Reading a nanobody's interface with thioredoxin

The starting design is a nanobody that sits against two loops and a helical stretch of a thioredoxin from Planococcaceae. All structures and outcomes here come from computation, not from experiment.

Target: MEEWSIDQWNKERTNTEQTALFVYTTMCGTCQVAEKMLAIIQTMRPNLRIGKINVQFASQLVEQYKIESVPCLLVEKQGNMEQKLYAFQSVPYLLEIFDKKTLT

Starting nanobody: QVQLQESGGGLVQAGGSLRLSCAASGYSLSGYNAGWYRQAPGKEREFVAAIMVNGFTIYADSVKGRFTISRDNAKNTVYLQMNSLKPEDTAVYYCAAQNHLNPEERYWGQGTQVTVSS

This is the structural model for those sequences.
């Protein structure tokens, strides 16, 4: 999973039909578990654009998206915020989020 | 090299409060993410709370709402205010500092015992 700057996130979200950003810290173990789940998803969906950003460099995003904790997954479709996740649950759950067609 | 020293542990009754301190020497903590971990006998060390360089705070679910992490740059010190203490909070509490640009550079304190009696 590629490390993204805020500028990279904005480029990806505007140029890609579906984009996700994983917001994390290296201070907690639940972030490592969440990252492993997303790595499995990228293997299963290799064209899915998922980046990661360390929360310490993401103050603008924290304020913009009202991020309250990490791990956190931001999911956008066609530049629109679809979901902000804190509970990663399982790989099948995350796949449903990415495979789900949401128009509203 | 960052050296960390915890203090403020002790024996407290359930429902009570303690404030842990972690004083750093060697470098300023301003370049480090800081956190608290704890280890109960026979258990693995577990995450309690962290404060990032940019001020973002993170808490384990088991302590959210009861514990508050903070830092004082002038004193080069990180604090953990522990309120509404429970017997299951009994552990050795360790301070940690992690270089925010190099996560593999991490330092640990020696630990301070917190014991919560029922």
């Amino acid at each position: 999973m590629e490390e993204w700057s805020i500028d990279q996130w904005n480029k990806e979200r505007t140029n890609t039909e579906q984009t996700a950003l994983f917001v994390y810290t290296t201070m907690c173990g639940t972030c490592q578990v969440a990252e492993k789940m997303l790595a499995i998803i990228q293997t299963m969906r290799p064209n899915l654009r998922i980046g990661k950003i360390n929360v310490q460099f993401a103050s603008q995003l924290v304020e913009q998206y009202k991020i309250e904790s990490v791990p956190c997954l931001l999911v956008e479709k066609q530049g629109n915020m679809e979901q902000k996740l804190y509970a990663f649950q399982s790989v099948p759950y995350l796949l449903e989020i990415f495979d789900k067609k949401t128009l509203t | 090299q960052v050296q960390l020293q915890e203090s403020g542990g002790g024996l407290v009754q359930a429902g009570g409060s303690l404030r842990l301190s972690c004083a750093a020497s060697g470098y300023s903590l301003s370049g480090y993410n800081a956190g608290w971990y704890r280890q109960a006998p026979g258990k693995e060390r577990e995450f309690v709370a962290a404060i990032m360089v940019n001020g973002f705070t993170i808490y384990a679910d088991s302590v959210k709402g009861r514990f508050t992490i903070s830092r004082d740059n002038a004193k080069n010190t990180v604090y953990l205010q522990m309120n509404s203490l429970k017997p299951e909070d009994t552990a050795v509490y360790y301070c940690a500092a992690q270089n925010h640009l190099n996560p593999e550079e991490r330092y640990w304190g020696q630990g301070t015992q917190v014991t919560v009696s029922s």

Residues are numbered sequentially along each chain, not by an antibody scheme. The nanobody's N33, Y37, F47, A50, M52 and Q98 gather around target M27. In its CDR2, N54 hydrogen-bonds to target V55 and S59, F56 lies across target V55, V62 and the loop from I67 to V70, and I58 meets target T25 and V70. In its CDR3, Q98 and R106 hydrogen-bond to target T26, while H100 and L101 reach target Q56 and F57.

Each round makes changes to the nanobody, starting from the best design so far and comparing the result with it.

Round 1. Are H100T and L101F likely to strengthen binding?

Prediction: Yes, likely by a wide margin. T100 keeps the backbone hydrogen bond to target Q56 and now also nestles against that residue. F101 meets target F57 as leucine did, but offers an aromatic ring. Closer fit at either site could explain the gain. Both changes are carried forward.

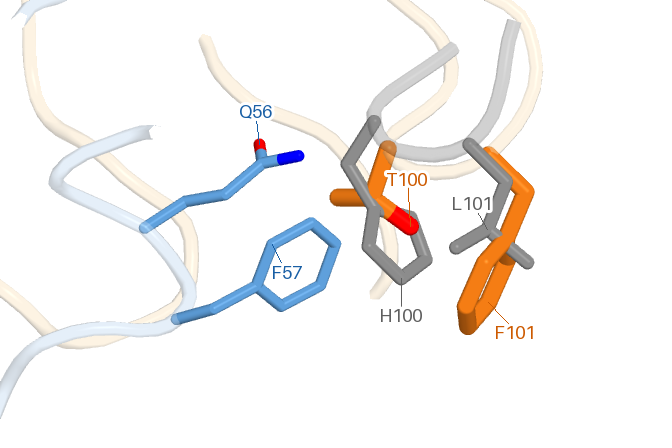
H100T and L101F beside target Q56 and F57, with old side chains gray, new ones orange and target residues blue. These views use one predicted model apiece and draw its polar contacts as dashes; the text follows the consensus of the predictions, so the two can differ.

Round 2. Will the target be bound less tightly after F56L and I58V?

Prediction: Yes, much less tightly. L56 retains target V55 and E68 but lets go of V62, I67, S69 and V70. V58 loses target T25, and the nanobody's N54 no longer rests against target Q56. Leucine probably cannot cover the broad patch that the ring spans. The pair is dropped.

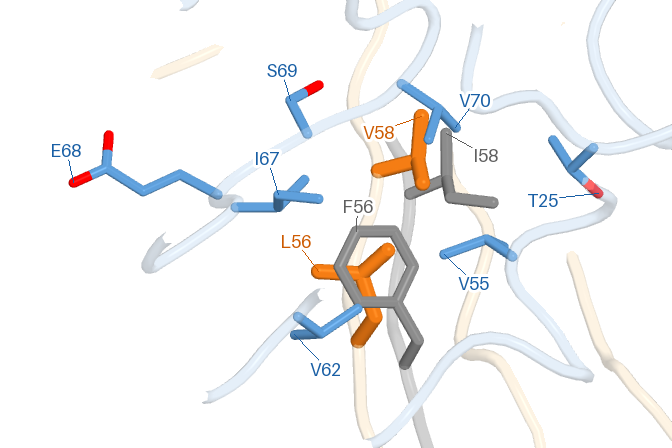
F56L and I58V with target T25, V55, V62 and I67 to V70.

Round 3. Does the N54T, R106Y variant weaken or strengthen the association with the target?

Prediction: Weakens it greatly, and the model cannot place the variant reliably. The nanobody's N54 had hydrogen-bonded to target S59 and the backbone of V55 and Q56, and R106 to the backbone of target T26. Threonine may be unable to reproduce the amide's bonds, though either change could be responsible. Neither is kept.

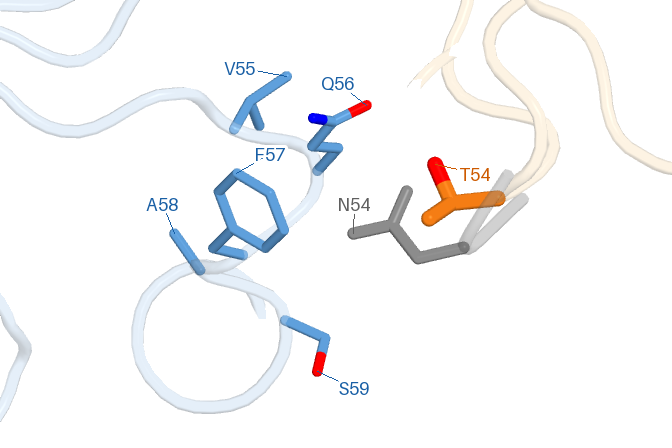
N54T with target residues V55 to S59.

Round 4. In the computational model, do Q98F and F101Y tighten or loosen the complex?

Prediction: They loosen it considerably. Y101 still meets target F57, and F98 still meets target M27. However, phenylalanine cannot make Q98's hydrogen bond to target T26, and R106 loses its bond there too. Losing these polar anchors is a plausible cause. The round 1 design stays.

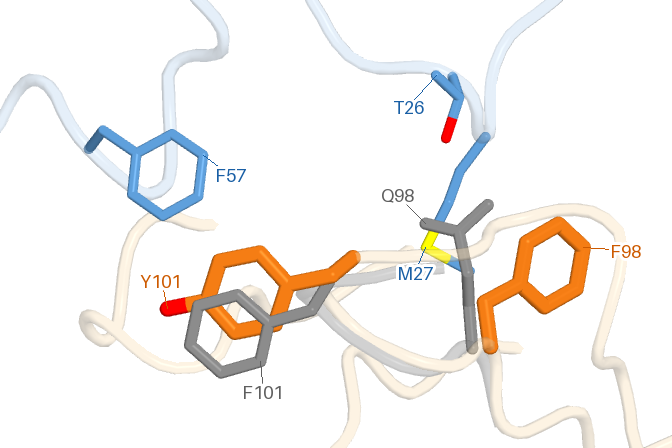
Q98F and F101Y with target T26, M27 and F57.

Round 5. Are F56L and I58T likely to strengthen binding?

Prediction: No, they probably weaken it a great deal. T58 gains a hydrogen bond to the backbone of target V70, but L56 misses target I67 and S69. The nanobody's N54 also loses its hold on target Q56. The new bond apparently cannot make up for these losses, and the changes are discarded.

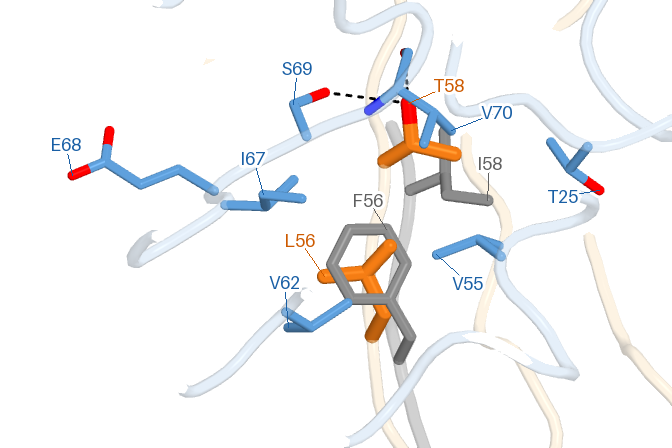
F56L and I58T with target T25, V55, V62 and I67 to V70.

Round 6. Will the target be bound less tightly after G35D and A50Q?

Prediction: Yes, less tightly. A50 had rested against target M27, with G35 just at its edge. The nanobody now adopts a different pose in which D35 and Q50 only graze target Q56. Larger, polar side chains probably fit poorly where the nonpolar methionine sat. Glycine and alanine remain.

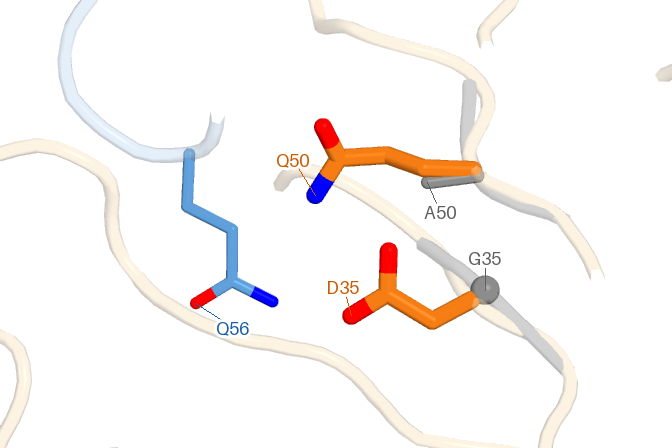
G35D and A50Q near target Q56, with the old nanobody overlaid on the new pose.

Round 7. Does the G35I, T100L variant weaken or strengthen the association?

Prediction: Weakens it sharply, with no trustworthy pose to inspect. Isoleucine puts bulk beside target M27, where glycine had no side chain, and leucine replaces the threonine against target Q56. Crowding at position 35 would fit the previous round, but the two changes cannot be separated. Both are set aside.

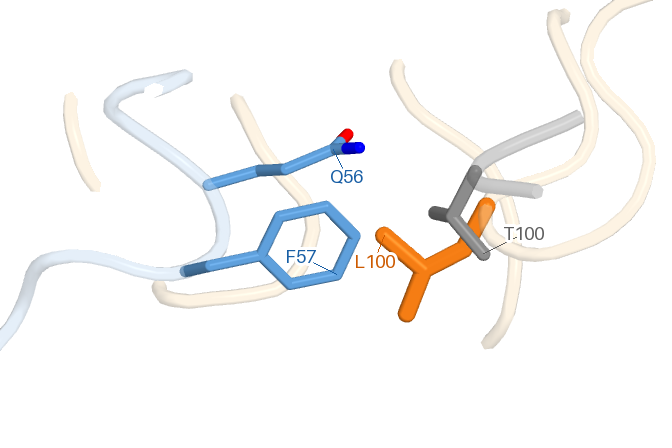
T100L near target Q56 and F57, with the variant overlaid on the earlier pose.

Round 8. In the model, do F56Q and F101W tighten or loosen the complex?

Prediction: They loosen it greatly, and the nanobody's position becomes uncertain. Glutamine brings a flexible, polar side chain to the largely nonpolar patch around target V55, V62 and V70, which probably suits it badly. Tryptophan adds bulk beside target F57, with an unknown effect of its own. Both phenylalanines stay.

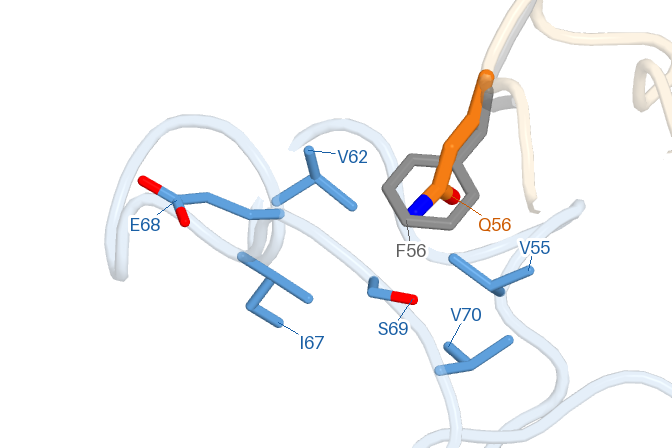
F56Q near target V55, V62 and I67 to V70, with the variant overlaid on the earlier pose.

Round 9. Are M52I and T57I likely to strengthen binding?

Prediction: Yes, likely. I52 keeps methionine's contacts with target V55 and Q56 but gives up M27, while I57 only brushes target E68, as threonine did. The contacts do not explain the gain, although a less flexible side chain at 52 might help. This becomes the best design so far.

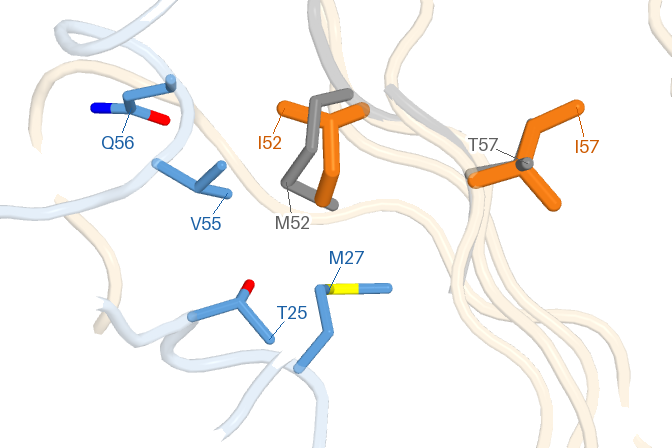
M52I and T57I with target T25, M27, V55 and Q56.

Round 10. Will the target be bound less tightly after Y32S and P103N?

Prediction: No, more tightly. Position 32 has no lasting target contact before or after. Proline at 103 simply leaned on target T26, whereas asparagine also hydrogen-bonds to target T26, N54 and Q56. An amide can both donate and accept hydrogen bonds, so this network is the likelier source of the gain, even though the nanobody's own N54 loses its bond to the backbone of target Q56. Both changes are carried forward.

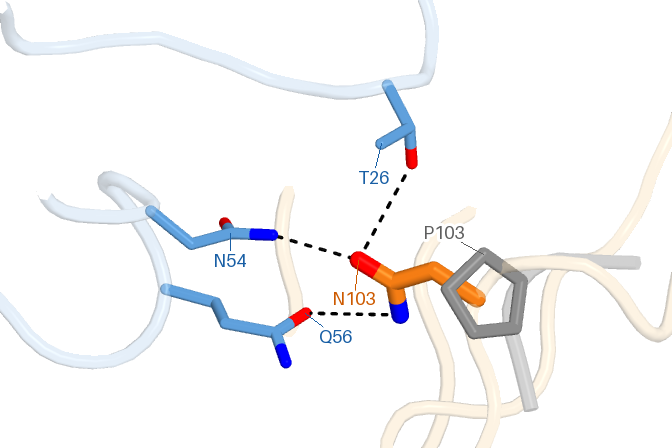
P103N with target T26, N54 and Q56.

Round 11. Does the A50L, Q98V variant weaken or strengthen the association?

Prediction: Weakens it severely, leaving no dependable pose. Both original residues touched target M27. Leucine may crowd it, and valine cannot supply Q98's side-chain hydrogen bond to target T26. Making this site more hydrophobic does not appear to be enough, and the round 10 design stays.

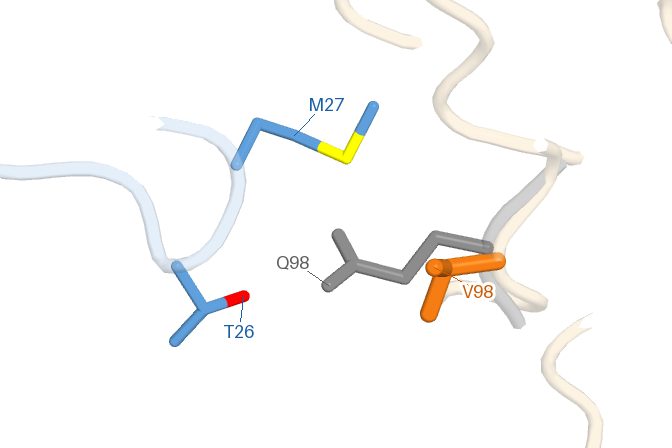
Q98V near target T26 and M27, with the variant overlaid on the earlier pose.

Round 12. In the model, do T100L and N103L tighten or loosen the complex?

Prediction: They loosen it. L100 loses the backbone hydrogen bond to target Q56 and hardly reaches it. L103 still rests against target T26, but the bonds to target T26, N54 and Q56 are gone. Leucine is close to asparagine in size, which suggests that polarity matters here. Neither change is kept.

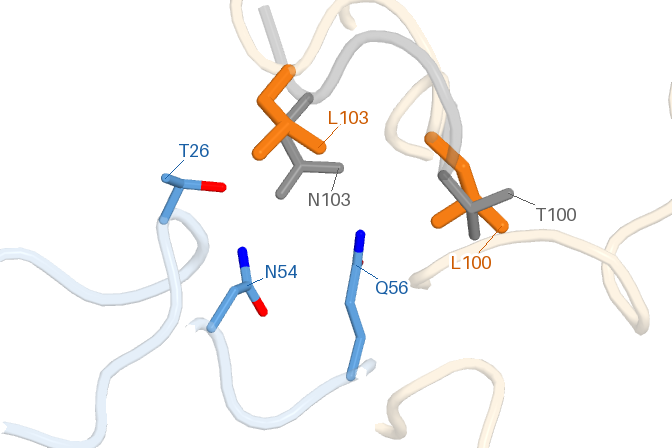
T100L and N103L with target T26, N54 and Q56.

Round 13. Are I52V and N54R likely to strengthen binding?

Prediction: No, they probably weaken it substantially. V52 preserves the contacts with target V55 and Q56, and the nanobody's V53 gains one with Q56. R54, however, only skims target S59 and loses the hydrogen bonds to V55 and S59. Arginine is probably too long for this site. The pair is dropped.

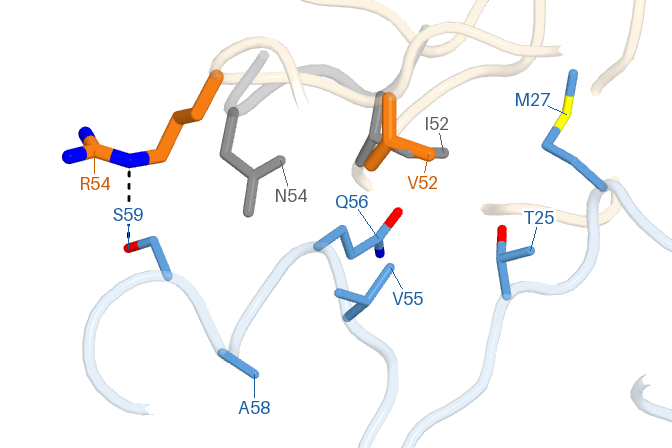
I52V and N54R with target T25, M27, V55, Q56, A58 and S59.

Round 14. Will the target be bound less tightly after I57V and I58A?

Prediction: No, about equally tightly. Position 57 stays on the fringe of target E68, and A58 all but loses the contact with target V70. That contact therefore seems dispensable, which points to F56L as the main cost in rounds 2 and 5. The best design so far keeps both isoleucines.

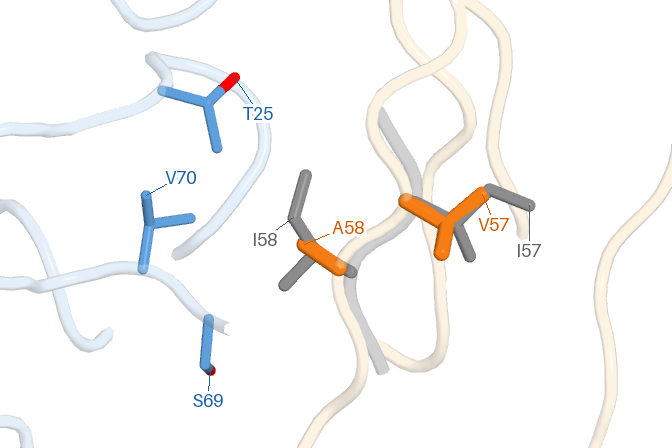
I57V and I58A with target T25, S69 and V70.

Round 15. Does the N54Q, T100K variant weaken or strengthen the association?

Prediction: Weakens it greatly. Q54 still hydrogen-bonds to target V55 and S59, and K100 keeps the backbone bond to target Q56. Yet the nanobody's I52 moves from target V55 and Q56 to T25 and M27, and its Y37 no longer presses against M27. The longer side chains may preserve their bonds at the cost of the surrounding fit. Both are discarded.

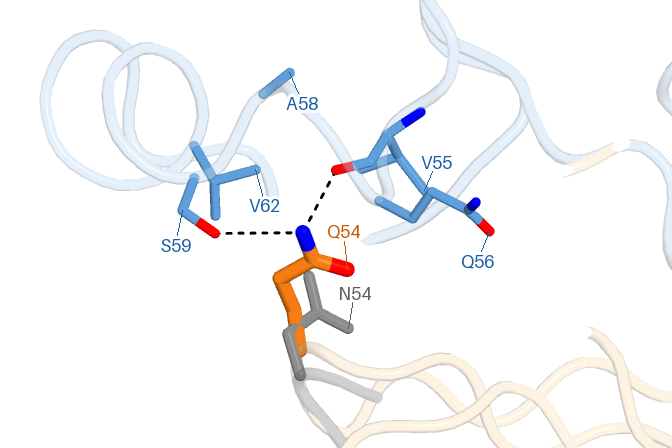
N54Q with target V55, Q56, A58, S59 and V62, the old nanobody overlaid on the new pose.

Round 16. In the model, do F56W and R106Y tighten or loosen the complex?

Prediction: They loosen it considerably. W56 reaches the same target residues as phenylalanine, and Y106 keeps the bond to target T26 while adding contact with M27. Elsewhere, the nanobody's N33 and Y37 lose their hydrogen bonds to target Q56 and M27, and I52 slips from target V55 toward T25. The extra bulk may nudge the nanobody out of position. Neither change is kept.

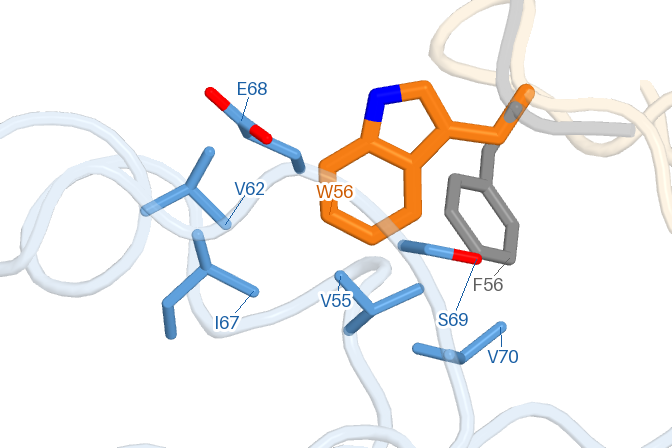
F56W with target V55, V62 and I67 to V70, the old nanobody overlaid on the new pose.

The overall best is the round 10 design, carrying Y32S, M52I, T57I, H100T, L101F and P103N. It is predicted to bind far better than the start, and its modelled interface is confident.

Final nanobody: QVQLQESGGGLVQAGGSLRLSCAASGYSLSGSNAGWYRQAPGKEREFVAAIIVNGFIIYADSVKGRFTISRDNAKNTVYLQMNSLKPEDTAVYYCAAQNTFNNEERYWGQGTQVTVSS

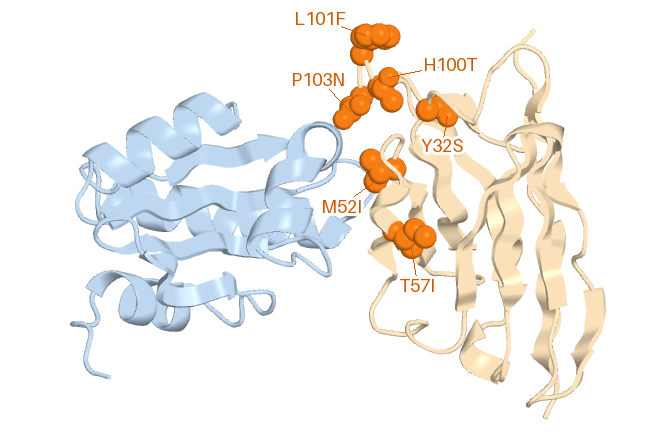
The whole final complex, with the target pale blue, the nanobody pale orange and the side chains that differ from the start as orange spheres.

What does this target want from a binder? Because the changes came in pairs, single-position lessons are inferences. Around target M27, the predictions favor small residues at nanobody positions 35 and 50, flanked by N33, Y37 and F47. For the patch formed by target V55, V62 and I67 to V70, they favor phenylalanine at 56 over smaller, larger or polar replacements, with isoleucine at 52 against target V55 and Q56.

The polar sites appear to need hydrogen-bonding groups of the right reach: asparagine at 54 for target V55 and S59, Q98 and R106 for target T26, and asparagine at 103 for target T26, N54 and Q56. The favored designs also pair a compact T100, bonded through its backbone to target Q56, with F101, although the latter's contact with target F57 is not a firm part of the final interface. Nanobody positions 57 and 58 look tolerant of smaller side chains. The predictions argue against crowding target M27, trading polar anchors for hydrophobic groups, and lengthening side chains that already fit.